Q: The target is the bacterial Cyclophilin TM1367-like domain-containing protein, with this sequence: MPVRIRITAGKVIAEAELNESPTAKAILNALPIEGKANRWGDEIFFEIPVKLEEASDARQEMVVGELAYWPAGAAFCIFFGRTPVSRNEKPRAYSNVNPVGTLAGDAKVLRTVRDGEAVRIERV

The starting minibinder is: VEEYGFSREELKQMYKELKEFFERQLKRFKEKGGSGKRIEMLKKGFEDIHAIFMKMFKDFELLAQ

Computed backbone of the complex, before any changes:
Amino acid sequence: MPVRIRITAGKVIAEAELNESPTAKAILNALPIEGKANRWGDEIFFEIPVKLEEASDARQEMVVGELAYWPAGAAFCIFFGRTPVSRNEKPRAYSNVNPVGTLAGDAKVLRTVRDGEAVRIERV
Amino acid sequence: VEEYGFSREELKQMYKELKEFFERQLKRFKEKGGSGKRIEMLKKGFEDIHAIFMKMFKDFELLAQ
């Protein structure tokens, strides 16, 4: 069963669903998680206490609203638009990321989140 | 070469943001006592993307002839 989470980033509150991948399950077991947003184009990410390797389904091309785990930085990632390495209007990760879920609702609300803002992820 | 719809100036800005991202993350990884493995993964990612950008810049120079 997909697990619903709440993401609080600065003033923005968004809900999402984690998928059933091994990476998403490891993240779920570590919740709640707090950190400070790193803003990179229309992506925010932050380091989490989950250390996993690249999954077999890892990829760089993402969909607006997708959540992922970045093995290189041990980071939880939220994609809501173009990044500096995008080839078109779709989000593109710096390197392969493990897909872990999807935002519910309008991902564009995250465009107001600034670099350095507090981020919290928790189970609903 | 795929058509991305980017101007030369847009590509320069994107590459600048890539370099700034890499430098910022490298500094953070080193400050946290990060493993050499994760630093190598970060460097590998930059090298791969850097090669792509250099090819695109070369293509722009050839078209500008």

A: Every structure and binding effect discussed here is computed rather than measured.

Q: The binder's R28, in helix 1, hydrogen-bonds to the target's N38. How does R28Y rate as a change to binding?

A: Harmful, the predictions suggest. The variant cannot be placed reliably on the target, so its contacts are unknown. A large, rigid tyrosine may fit this polar spot less easily than a flexible arginine.

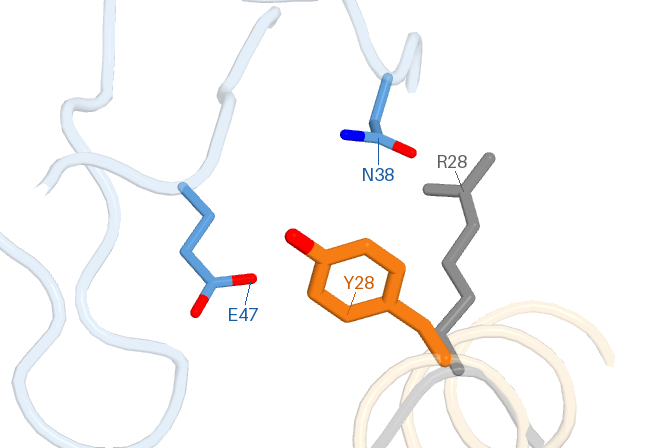
R28Y is overlaid on the earlier design's pose near target N38 and E47, with the old side chain gray, the new one orange and target residues blue. Throughout, dashed lines are the polar contacts of just the one model drawn; some don't hold up in repeat predictions, and the text doesn't count them.

Q: The binder's L18, in helix 1, rests against the target's Y94. Does L18D damage the interface?

A: Yes, predicted binding suffers, and no dependable bound arrangement emerges. Aspartate probably puts a charge where a nonpolar side chain covered the aromatic ring, and taking a charge out of water is costly.

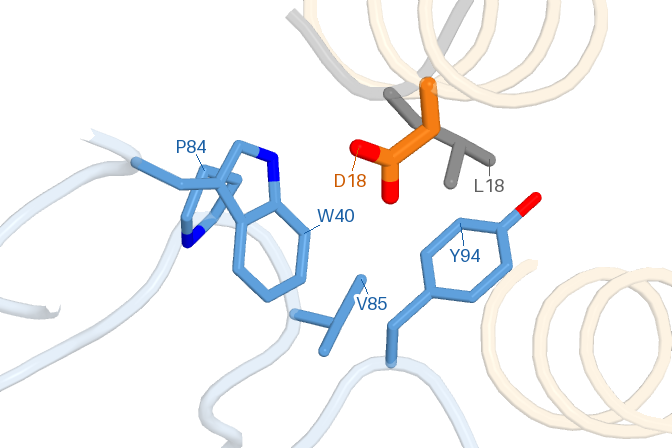
L18D is shown with target W40, P84, V85 and Y94.

Q: The binder's R24, also in helix 1, forms a salt bridge with the target's D115. What is the verdict on R24H: tighter, looser or the same?

A: About the same, as modelled. Histidine makes no lasting contact with the target, so the bridge seems to contribute little. That is common for charge pairs that water can reach.

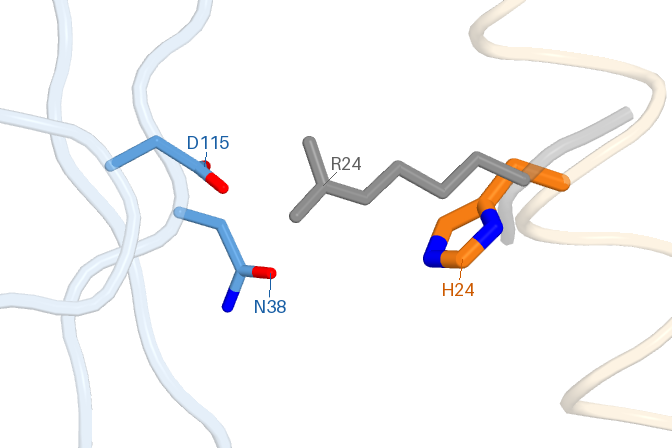
R24H is shown with target N38 and D115.

Q: In helix 2, the binder's R38 only grazes the target's K51, P71 and A72. Is R38L worse at binding than the best design so far?

A: Yes, it is predicted to be worse, and its position on the target is uncertain. Such faint contacts do not explain the loss, though the positive charge may matter near the target's acidic residues.

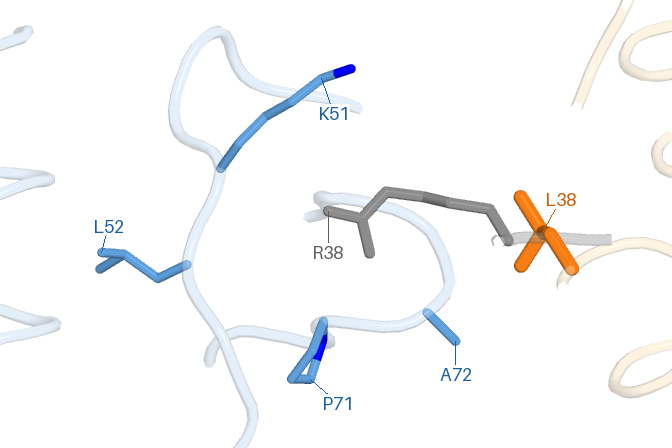
R38L is shown with target K51, L52, P71 and A72.

Q: The binder's F46, in helix 2, has a backbone hydrogen bond to the target's Y94. How would you rate F46Y?

A: Most likely neutral, by the computation. Tyrosine keeps the same bond. A contact made through the backbone presumably has little to gain from a hydroxyl added to the ring.

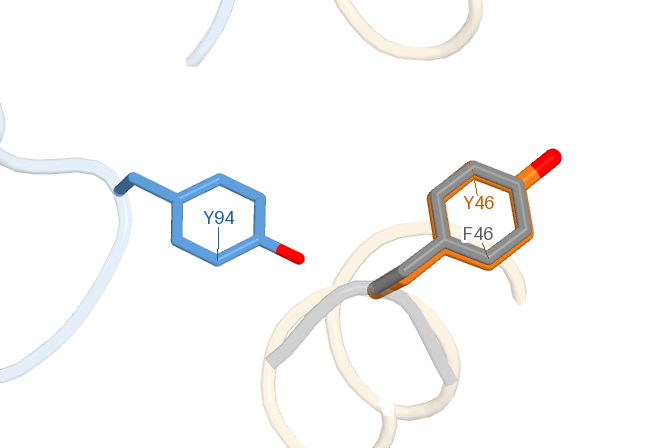
F46Y is shown with target Y94.

Q: Back at the binder's R28, with its hydrogen bond to the target's N38, does R28H hurt the interface?

A: No, binding is expected to hold. Histidine hydrogen-bonds to the target's E47 instead. Being smaller and more polar than tyrosine, it may settle more easily among these polar neighbors. The starting design remains the best so far.

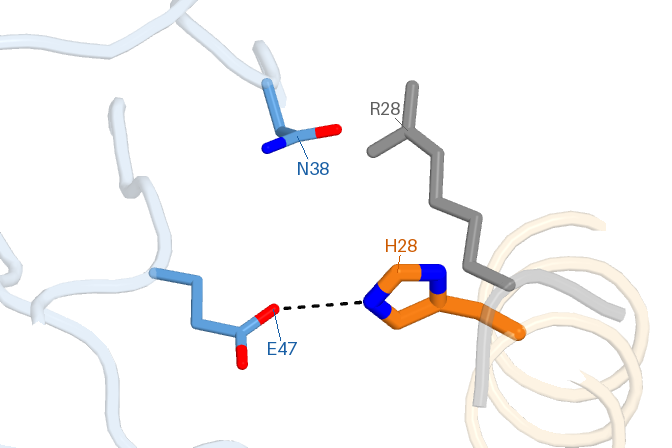
R28H is shown with target N38 and E47.

Q: The binder's G34 lies in the loop between the helices and has no stable contact with the target. Is binding tighter, looser or the same with G34K?

A: Far tighter, in the prediction. The lysine forms a salt bridge with the target's E47, and the binder's R38 gains one with the target's E53. Glycine has no side chain to offer, whereas a long, positive one can reach this acidic patch and may help seat the neighboring helix. G34K is carried forward.

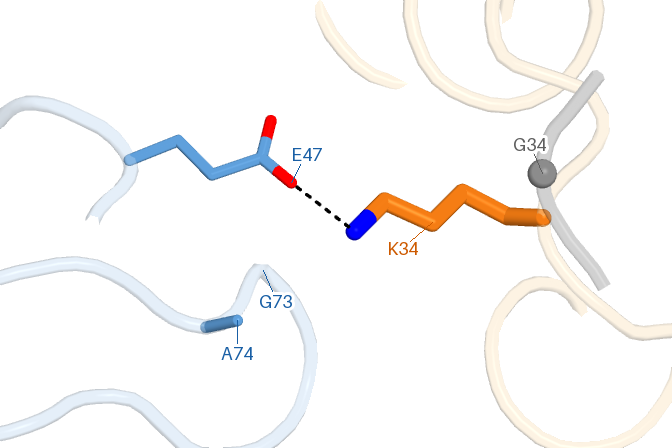
G34K is shown with target E47, G73 and A74.

Q: In that design, the binder's K37 in helix 2 makes a salt bridge with the target's E53. Is K37Y worse than the best design so far?

A: Yes, its computed binding is worse. Tyrosine only brushes E53, and the binder's M41 loses its packing against the target's P71. A neutral ring cannot replace the charge pair, which may also help hold this part of the helix in place.

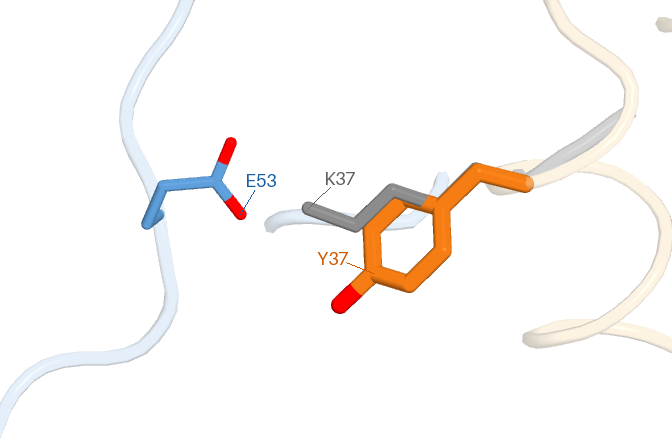
K37Y is shown with target E53.

Q: The binder's L42, in helix 2, nestles against the target's W70 and Y94 and has a backbone hydrogen bond to Y94. How does L42G rate?

A: Very harmful, according to the prediction, which finds no convincing placement on the target. Removing the side chain probably leaves a hollow beside two aromatic rings, and glycine also tends to destabilize a helix.

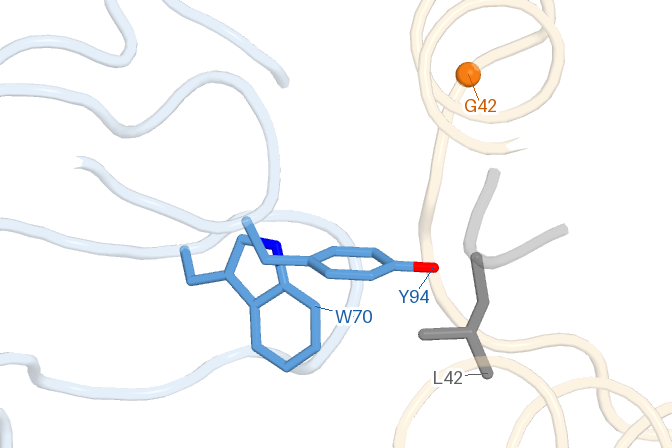
L42G is overlaid on the earlier design's pose beside target W70 and Y94.

Q: The binder's Q25, in helix 1, lies against the target's F45. Does Q25M damage the interface?

A: Yes, binding is expected to suffer. Methionine still lies against F45, so the contacts do not explain the drop. A more hydrophobic side chain is not automatically an improvement, even next to an aromatic ring.

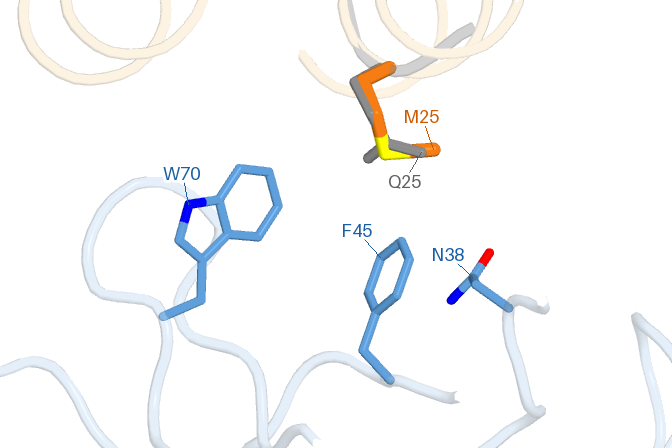
Q25M is shown with target N38, F45 and W70.

Q: The binder's I49, in helix 2, sits against the target's V85 and Y94. What is your verdict on I49N?

A: Much tighter, as modelled. Asparagine keeps the contact with V85 and hydrogen-bonds to the target's R92 and the backbone of Y94. Those bonds may help, but so may the removal of isoleucine, whose branch close to the backbone could fit awkwardly here. I49N joins G34K in the best design so far.

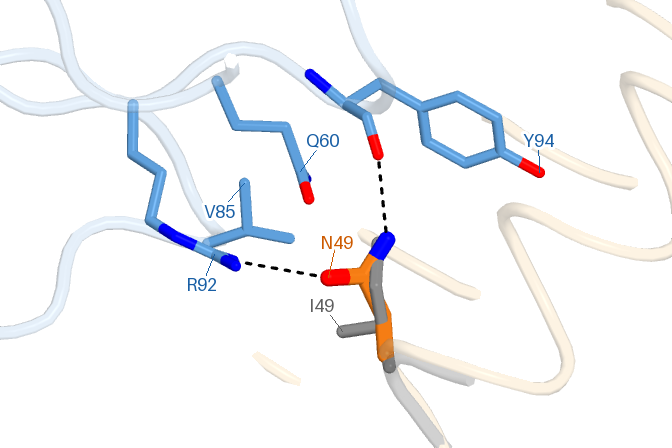
I49N is shown with target Q60, V85, R92 and Y94.

Q: The binder's F22, in helix 1, makes only glancing contact with the target's Y94. Is F22L worse than the best design so far?

A: No, it is predicted to be about equivalent. Leucine touches Y94 just as lightly, which suggests that the interface does not need a ring here. F22 stays.

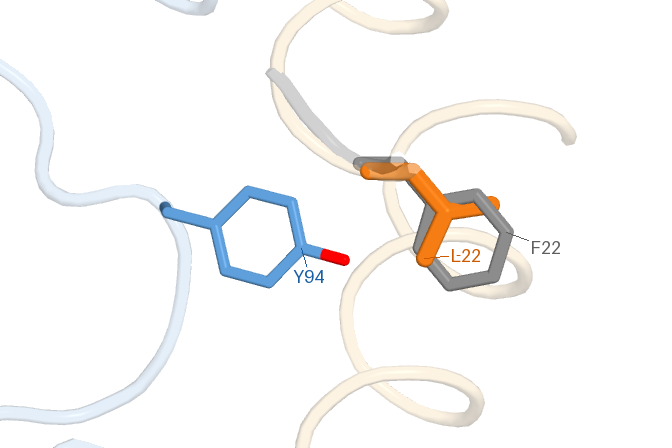
F22L is shown with target Y94.

Q: In the current design, the binder's R28 only just reaches the target's N38. How would you rate R28P?

A: Harmful, going by the prediction. Proline has no consistent target contact. The binder's F29 loses its packing with the target's A72 and G73, and the binder's K32 loses its salt bridge to the target's E47. Other contacts appear without making up the loss: binder R24 hydrogen-bonds to target N38, while binder R38 pairs with target E47 and hydrogen-bonds to the backbone of A72. Proline lacks the backbone hydrogen that a helix relies on, so it probably distorts helix 1 and shifts its neighbors.

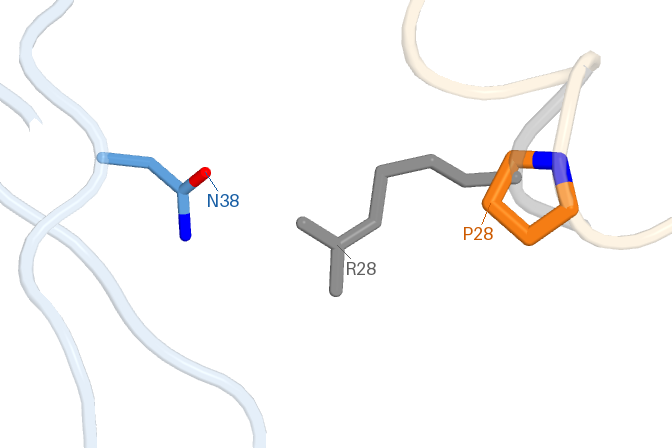
R28P is shown with target N38.

Q: The binder's G5, in a loop near the N-terminus, has no regular partner on the target. Does G5D harm the interface?

A: No, it is predicted to benefit binding. Aspartate forms a salt bridge with the target's R82, although it also comes close to the negative E89. The binder's F53 gains packing against the target's V85, while the binder's F6 loses it with the target's R82 and S86. The new contacts seem to outweigh those losses and any repulsion. G5D is kept alongside G34K/I49N.

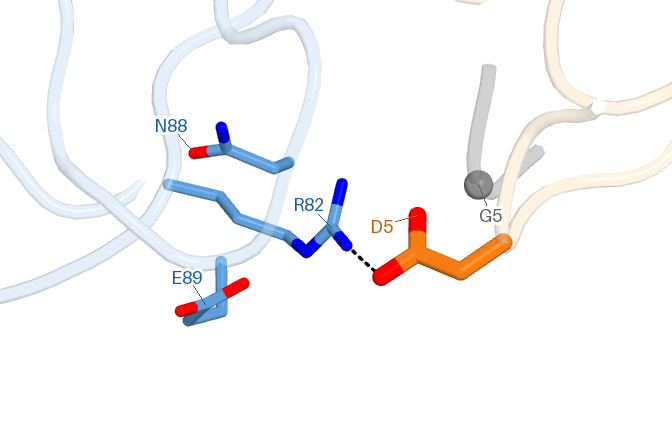
G5D is shown with target R82, N88 and E89.

Q: The binder's N49 touches the target's V85 and hydrogen-bonds to R92 and the Y94 backbone. Is N49M tighter, looser or the same?

A: About the same, as computed. Methionine keeps the V85 contact and gives up both hydrogen bonds. Elsewhere, binder E2 gains a salt bridge with target R87, and binder L18 comes to rest against V85. Either these contacts compensate or the hydrogen bonds are not essential. Asparagine and methionine both lack isoleucine's branch near the backbone, so shape may matter more than polarity. N49 stays.

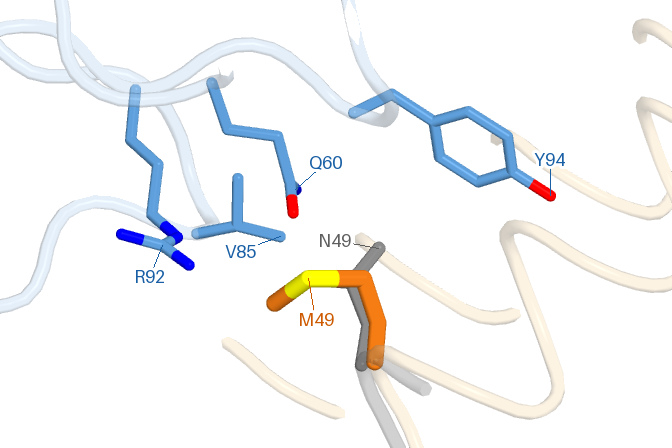
N49M is shown with target Q60, V85, R92 and Y94.

Q: The binder's K37 still pairs with the target's E53. Is K37R worse than the best design so far?

A: No, its expected binding is about equivalent. Arginine preserves the salt bridge. Set beside the loss with tyrosine, this suggests that positive charge is what counts here. K37 stays.

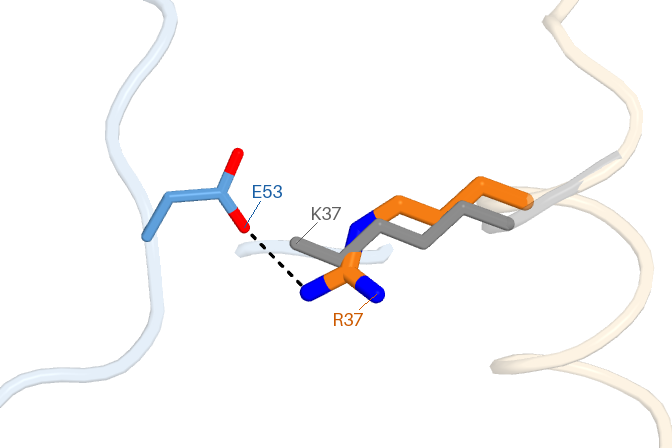
K37R is shown with target E53.

Q: Which design is the best overall?

A: It is G5D/G34K/I49N, which is predicted to bind far better than the starting design and has a confidently modelled interface. Its sequence is: VEEYDFSREELKQMYKELKEFFERQLKRFKEKGKSGKRIEMLKKGFEDNHAIFMKMFKDFELLAQ

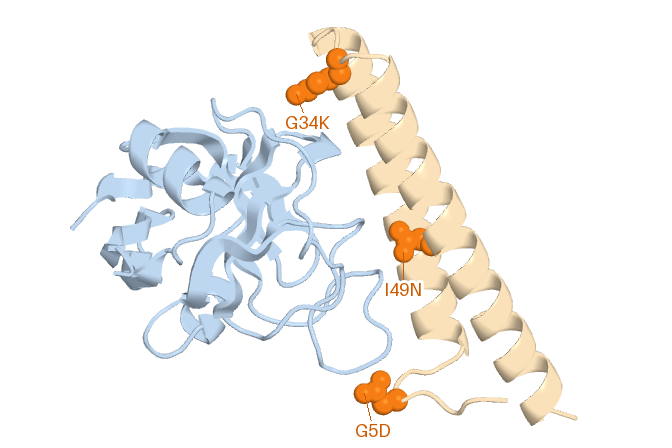
The whole final complex is shown with the target pale blue, the binder pale orange and the side chains changed by G5D/G34K/I49N as orange spheres.

Q: What does this target want from a binder?

A: The predictions favor a hydrophobic center covering the target's aromatic W40, F45, W70 and Y94. The binder's F21 touches all four, L18 meets Y94, F29 meets W70, and L42 spans W70 and Y94. The variants support nonpolar side chains at 18 and especially 42, while the case for F21 and F29 rests on their modelled contacts.

Around that center, they favor complementary charges. Binder K32 and K34 face target E47, lysine or arginine at binder position 37 joins R38 against target E53, and binder D5 faces target R82. At binder position 49, beside target V85, asparagine is preferred to isoleucine, and methionine does about as well as asparagine. F22L, R24H, R28H and F46Y are each tolerated.

The predictions disfavor aspartate at binder position 18, methionine at 25, tyrosine or proline at 28, and trading the positive charge at 37 or 38 for a bulky neutral side chain. Above all, they disfavor stripping position 42 down to glycine.